Fitting a nanobody to the ribonuclease VapC

An arginine stands on a glycine-rich loop of our target, the ribonuclease VapC from the Bacteroidota/Chlorobiota group. It offers a binder a positive charge and a long stem to lie against, and the helices around it add several aromatic rings. Our binder is a nanobody of 120 residues, numbered sequentially along the chain rather than by an antibody scheme. Every structure and every change in binding here comes from computation, not from measurement.

The target sequence is: MIVVDTDVVSAFWIRGGRTSVARQARKRDGDWVVPPLWRSEFRSVLRQYLVGGYVSLGQALWFAEKAEADLRGRERATGTADVLRLVERTGHSAYDCEYVALAEAEGARLVTGDRTVARLFPTTAVLLEDFAAGG

The starting nanobody is: QVQLQESGGGLVQAGGSLRLSCAASGSLDGLQEMDWDRQAPGKQRELVATISIAGETDYADSVKGRFTISRDNAKNTVYLQMNSLKPEDTAVYYCNAGLYISADDWETYWGQGTQVTVSS

Predicted starting complex, target first:
Amino acid sequence: MIVVDTDVVSAFWIRGGRTSVARQARKRDGDWVVPPLWRSEFRSVLRQYLVGGYVSLGQALWFAEKAEADLRGRERATGTADVLRLVERTGHSAYDCEYVALAEAEGARLVTGDRTVARLFPTTAVLLEDFAAGG
Amino acid sequence: QVQLQESGGGLVQAGGSLRLSCAASGSLDGLQEMDWDRQAPGKQRELVATISIAGETDYADSVKGRFTISRDNAKNTVYLQMNSLKPEDTAVYYCNAGLYISADDWETYWGQGTQVTVSS
Repeated sequence: MIVVDTDVVSAFWIRGGRTSVARQARKRDGDWVVPPLWRSEFRSVLRQYLVGGYVSLGQALWFAEKAEADLRGRERATGTADVLRLVERTGHSAYDCEYVALAEAEGARLVTGDRTVARLFPTTAVLLEDFAAGG
Repeated sequence: QVQLQESGGGLVQAGGSLRLSCAASGSLDGLQEMDWDRQAPGKQRELVATISIAGETDYADSVKGRFTISRDNAKNTVYLQMNSLKPEDTAVYYCNAGLYISADDWETYWGQGTQVTVSS
């Protein structure tokens, strides 16, 4: 079981340069867990593709529907105190700290597309490319 | 189901240009990429150009700098602009579309092809 961030979910569902690595990560560990925040973040990703003219509304709805169905029952709440302790310690985004706090609470790795998160939380977080390669 | 209709093929002199079109219809909600492939007589089909739903492109080395793939999302149409054509580019050009049906299920749909002939 791993916690994944929205960059990993997006790479998995929306074909682009990171899709093959995200699929390798899924083959290594397909037991994905997310905080409820992921829904709003994924919608924000889809907004970028809609406004940029890359996808139709029907396509964006398809991505949202499939990703939400895949993660049904996989959302786990994160305690406010755990998130704010990470914010106090690092000064980092509460949004990113929510993913890290969940991974810590579950005793799991956070697989992330964000090099800054991987650097700030090296015992909990691992970069997507490193995880896919065995690291 | 997805249907693909290619157009724009023909006879052109070396150094000339052609623009191929591929209009897609049907259920496109799971669309991930669209490609142009080509097959010359007696040769295996080869990938020419690809464009992902995110707009990322890639090309065969033999066509880099001469061919450009693009997509008009409003028309569900993909184009191949072929410049500086060579006799070696003579082939039937096929459009195809790759779609996820589910997380693990991929389907590919093919057009019927359009002939490109480049005379020396």

At the start, the target's loop arginine, R15, meets the binder's Q32 and E33 in CDR1, S52 in CDR2 and W106 in CDR3. The binder's CDR2 also touches target Y49 and V55, while its CDR3 lies against target F12, W13, R23 and W62. Each design makes one change to the working design, the best so far, and is compared with it.

We begin in CDR1 with G30→F, which is predicted to be detrimental to binding. The glycine only grazes target W62, and with phenylalanine the complex cannot be modelled reliably. The ring may lack room, or the loop may need the backbone freedom of glycine.

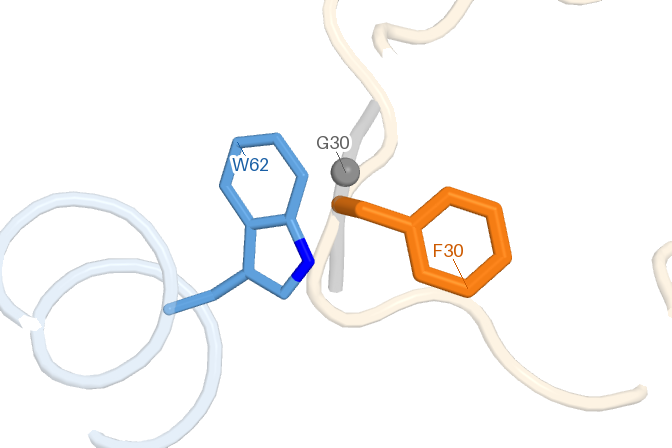
G30→F beside target W62, with the old side chain in gray, the new one in orange and target residues in blue. Here and below, any dashes link polar atoms that lie close in one sampled model; the text counts only contacts that most of the models share.

Next door, L31→R is predicted to reduce affinity for the target. The leucine makes only faint contact with target Q59 and F63, and the variant's placement is uncertain. A long, charged side chain may be poorly suited to a spot beside a phenylalanine ring.

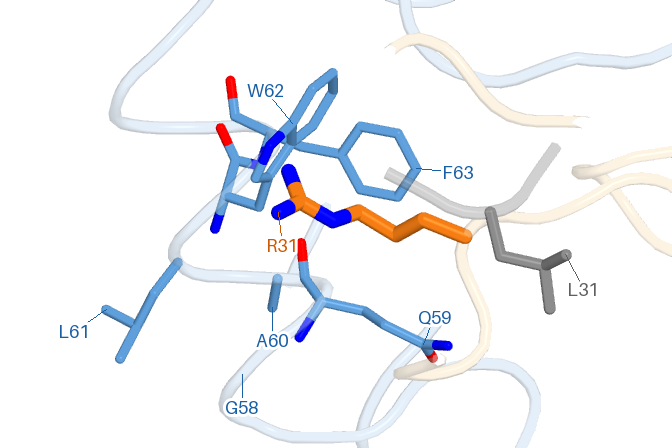
L31→R, laid onto the earlier design's pose, with target G58 through F63.

Back at position 30, G30→L hinders binding in the model. Again a light touch on target W62 gives way to an unreliable pose. Since an aromatic and an aliphatic replacement both lose, the likely trouble is added bulk or lost flexibility.

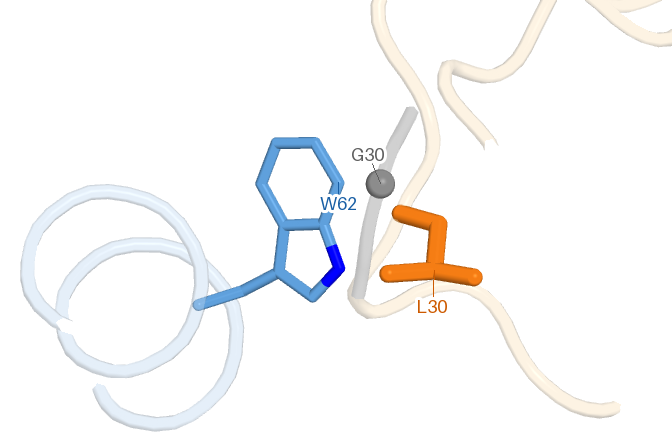
G30→L beside target W62.

With W106→Y in CDR3, predicted engagement of the target intensifies greatly. The tryptophan lies against target R15, whereas the tyrosine lies against target R23. The binder's Y100 gains a hydrogen bond to the backbone of target F12 and packs against that residue. Meanwhile binder S52 trades its hydrogen bond to the R15 backbone for simple packing, and binder A103 loses its backbone hydrogen bond to R23. Either ring can stack on an arginine, so the benefit may come from the smaller one letting CDR3 settle differently. Y106 joins the working design.

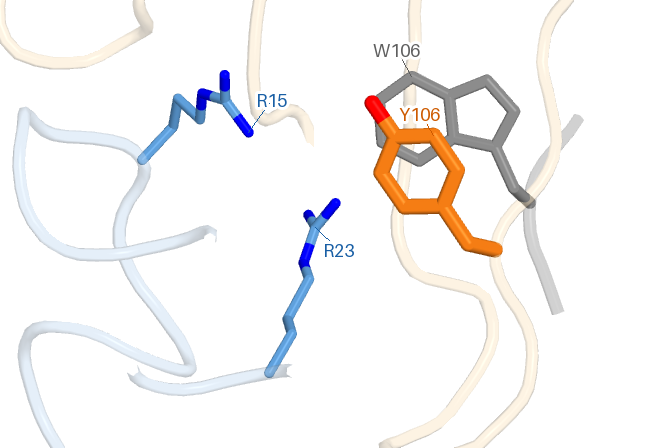
W106→Y with target R15 and R23.

Carrying S52→F in CDR2, the binder is expected to attach less firmly. Phenylalanine rests on target R15 as serine does, and the binder's I53 gains contact with target I14 and R15, but binder Y100 no longer packs against target F12. Extra contact at the target's loop may come at the expense of the fit in CDR3, and we keep the serine.

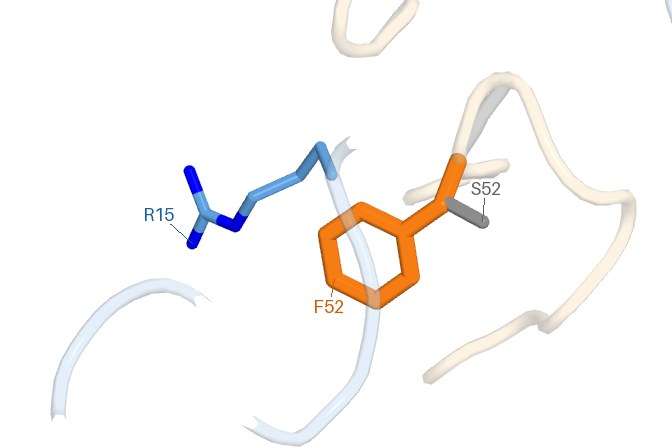
S52→F with target R15.

As far as predicted binding goes, A103→Q in CDR3 is severely detrimental. The alanine sits against target F12 and W13, and the glutamine variant finds no dependable pose. A methyl group suits two aromatic rings, while a longer, polar side chain probably has neither the space nor the hydrogen-bond partners it needs.

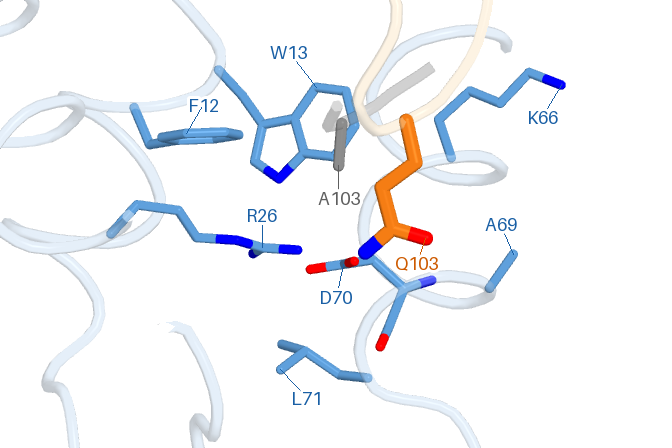
A103→Q, laid onto the earlier design's pose, with target residues including F12, W13, R26, K66 and D70.

In CDR2, A54→L is predicted to enhance affinity. Alanine reaches only target Y49, whereas leucine keeps that contact and adds target I14 and Y54. These residues form a largely hydrophobic patch, which the branched side chain seems to fill more completely. The binder's L54 is carried forward alongside Y106.

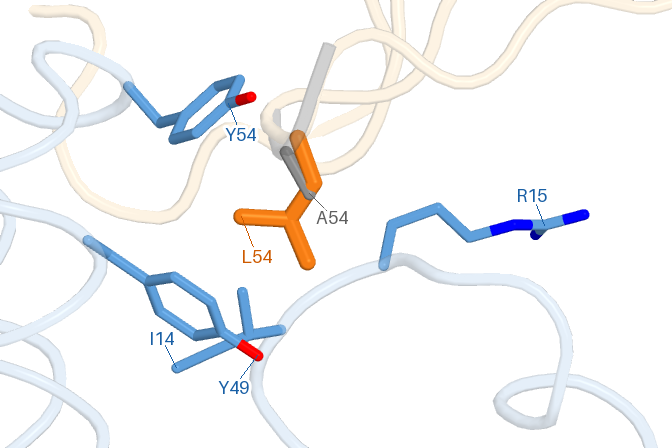
A54→L with target I14, R15, Y49 and Y54.

For this binder, Y100→M in CDR3 helps predicted binding a great deal. The tyrosine packs against target F12, W13 and W62 and forms hydrogen bonds with R23 and the F12 backbone. Methionine keeps only the packing against F12 and W13. Elsewhere, target R15 loses its salt bridge with binder E33 and its packing with binder S52. The contacts alone do not explain the gain, though a slimmer, nonpolar chain may fit against the two rings with less strain. The working design now holds L54, M100 and Y106.

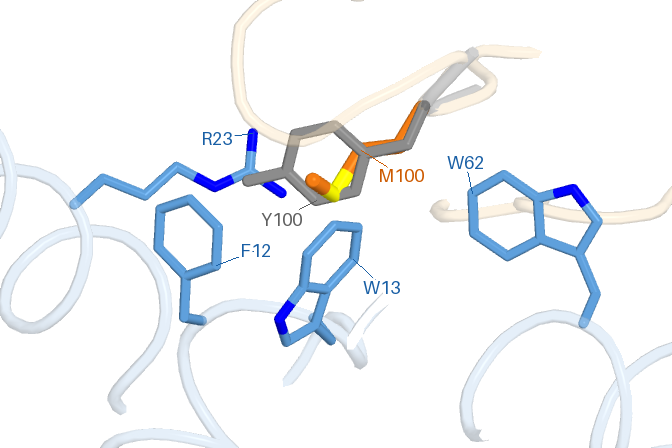
Y100→M with target F12, W13, R23 and W62.

With L54→F, modelled engagement of the target wanes sharply. Phenylalanine keeps target I14 and Y49 but exchanges target Y54 for R15, and the salt bridge from binder E33 to R15 returns. Leucine thus outperforms both a smaller and a larger residue, which suggests that this patch selects for shape as well as hydrophobicity.

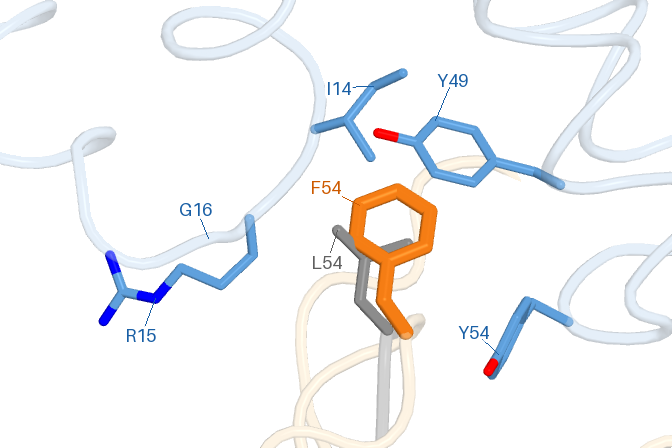
L54→F with target I14, R15, G16, Y49 and Y54.

Carrying L31→D, the binder is predicted to attach far less firmly. The leucine's slight contact with target Q59 and F63 is replaced by a complex that cannot be placed with confidence. Both signs of charge have now lost here, so the position probably prefers a nonpolar residue.

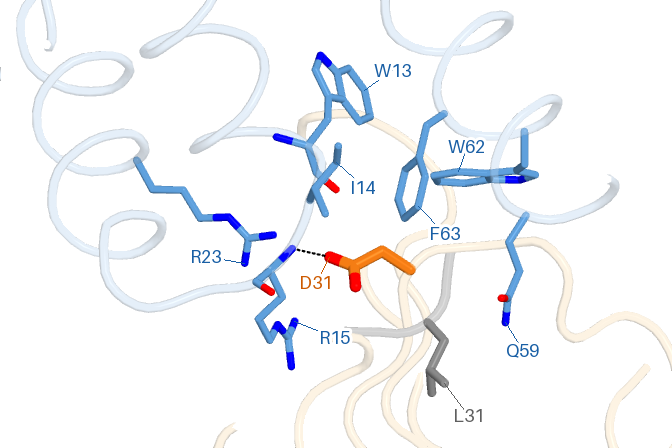
L31→D with target residues including W13, R15, Q59, W62 and F63.

In CDR1, Q32→L is strongly detrimental to computed binding. In the working design, the glutamine forms hydrogen bonds to the backbone of target W13 and R15 and to target R23, and it also lies along R15. Leucine has no side-chain group for such bonds and instead touches target I14, G16 and F63. Binder L54 gains contact with target R15, and binder M100 with target W62, but the new packing apparently cannot replace the polar anchor.

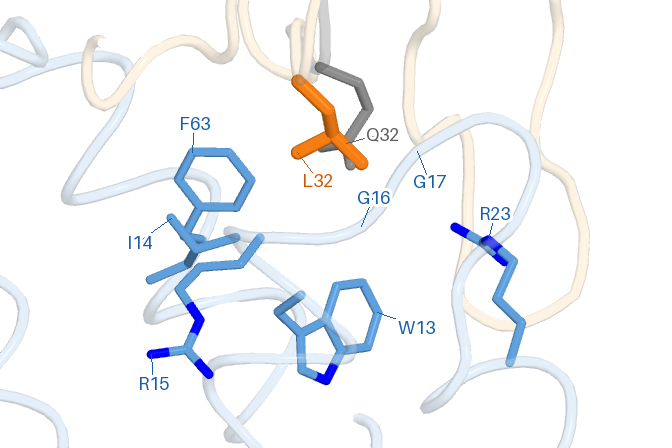
Q32→L with target W13 through G17, R23 and F63.

Compared with the working design, M100→L is predicted to preserve affinity. Leucine keeps target W13, gives up F12 and picks up R23 and W62. Binder E33 and S52 regain their contacts with target R15, while binder Q32 loses its hydrogen bond to R23. Two aliphatic residues of similar size perform alike, which supports the idea that a medium, nonpolar side chain suits this spot better than tyrosine. With nothing gained, methionine stays.

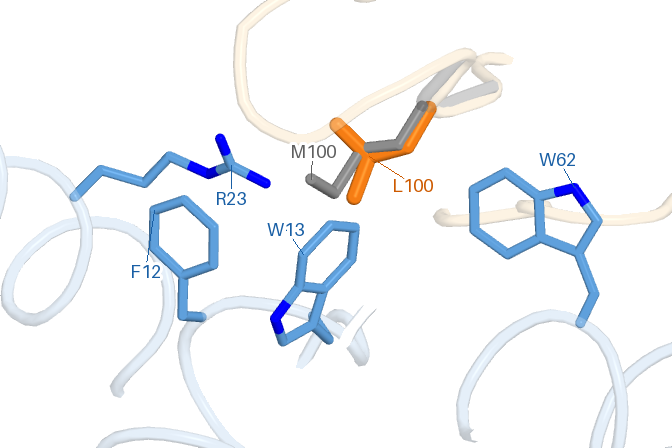
M100→L with target F12, W13, R23 and W62.

Tried again, now with L54 and M100 in the binder, S52→F is binding-neutral in the model. The serine by this point only brushes target R15, and phenylalanine makes fuller contact. Binder I53 also reaches R15 and the E33 salt bridge returns, while binder Q32 loses its bond to target R23. The same change was harmful earlier, so its cost depends on the rest of the binder. In neither setting does a ring against R15 bring a benefit, and serine remains.

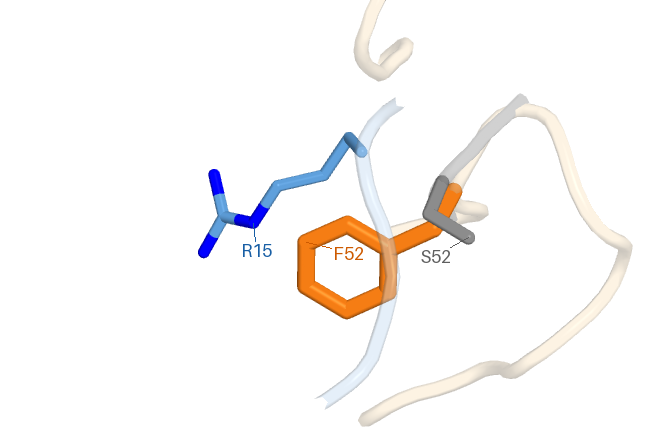
S52→F with target R15, in the binder carrying L54 and M100.

With Q32→K, predicted engagement falls steeply. Lysine keeps a hydrogen bond to the backbone of target R15 and adds bonds to the backbone of A11 and F12, but loses those to W13 and R23. It lies along the target from W13 to G16. Binder E33 now meets target G17 and the R18 backbone, and binder D35 forms a salt bridge with R18. Plentiful contacts do not ensure a better design. Glutamine's neutral amide can both donate and accept hydrogen bonds, whereas lysine only donates and brings a positive charge near the target's arginines, which may explain the loss.

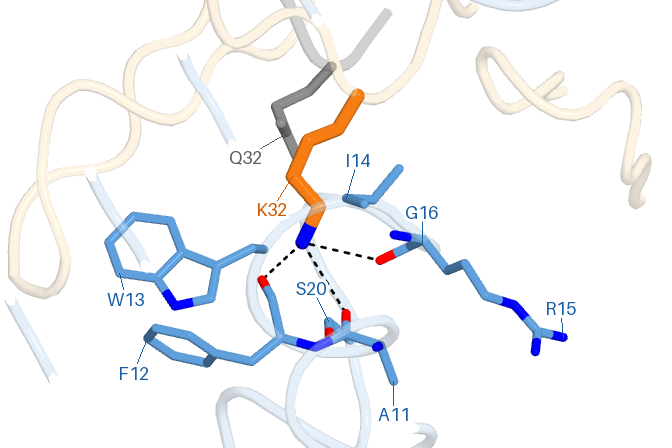
Q32→K with target A11 through G16 and S20.

Carrying I101→T in CDR3, the binder is expected to attach with about equal firmness. Both side chains merely skim target W62 and K66, although binder E33 and S52 regain their contacts with target R15. This position seems peripheral enough to accept a smaller, polar residue, and the working design keeps isoleucine.

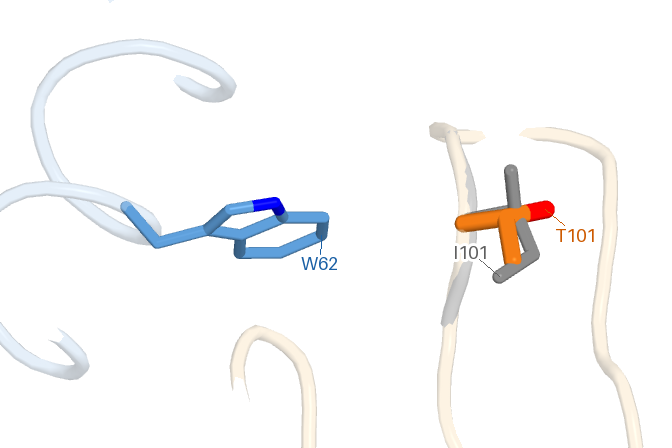
I101→T beside target W62.

As far as binding the target goes, L31→V is predicted to be detrimental. Valine stays in the same marginal contact with target Q59 and F63, so the contacts give no reason for the loss. Being nonpolar is evidently not enough, and leucine's length or shape may help support CDR1 itself.

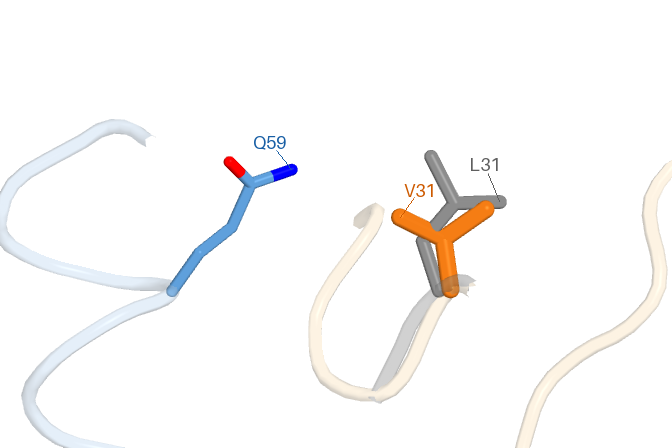
L31→V beside target Q59.

In CDR3, Y106→F is predicted to leave affinity about the same. The tyrosine now only grazes target R23, while phenylalanine rests against it, and the salt bridge between binder E33 and target R15 reappears. The hydroxyl seems dispensable, consistent with ring size being what separates both residues from tryptophan. Tyrosine is retained.

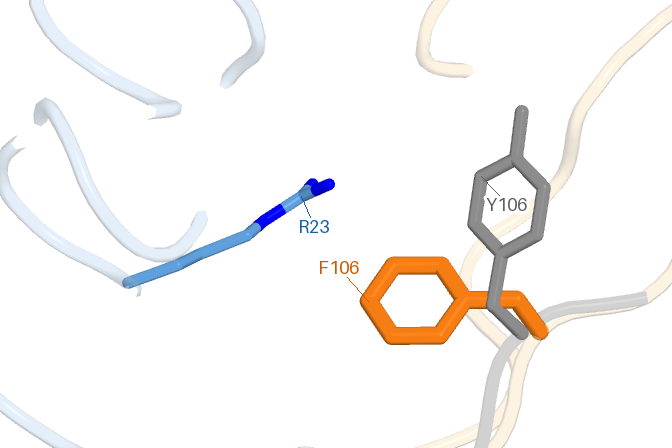
Y106→F with target R23.

The best design overall carries W106→Y, A54→L and Y100→M. It is predicted to bind far better than the starting nanobody, and its interface is modelled with confidence.

Its sequence is: QVQLQESGGGLVQAGGSLRLSCAASGSLDGLQEMDWDRQAPGKQRELVATISILGETDYADSVKGRFTISRDNAKNTVYLQMNSLKPEDTAVYYCNAGLMISADDYETYWGQGTQVTVSS

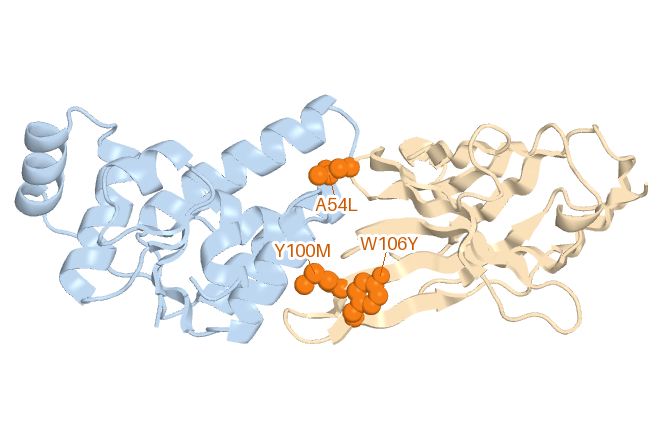
The whole final complex, with the target in pale blue, the binder in pale orange and the side chains that differ from the start as orange spheres.

What does this target want from a binder? The predictions favor a polar anchor with well-fitted nonpolar residues around it. The anchor is the binder's Q32, hydrogen-bonded to the backbone of target W13 and R15. Target F12 and W13 are best met by a small alanine at binder position 103 and by methionine or leucine at 100. The patch of target I14, Y49 and Y54 favors leucine at binder position 54, with binder I53 covering target V55 and F63 nearby. Binder position 106, near target R23, does better with tyrosine or phenylalanine than with tryptophan. Binder L28 and D29 meet target Q59 and W62, and framework residues R71 and N73 bond to the target's backbone around Y54, though no design tests these.

The predictions argue against bulk at binder position 30, charge or valine in place of L31, leucine or lysine at 32, phenylalanine at 54 and glutamine at 103. They also give little reason to chase the side chain of target R15, prominent as it is. Phenylalanine at binder position 52 gains nothing there, and the salt bridge from binder E33 returns in neutral and losing designs alike while the best design does without it.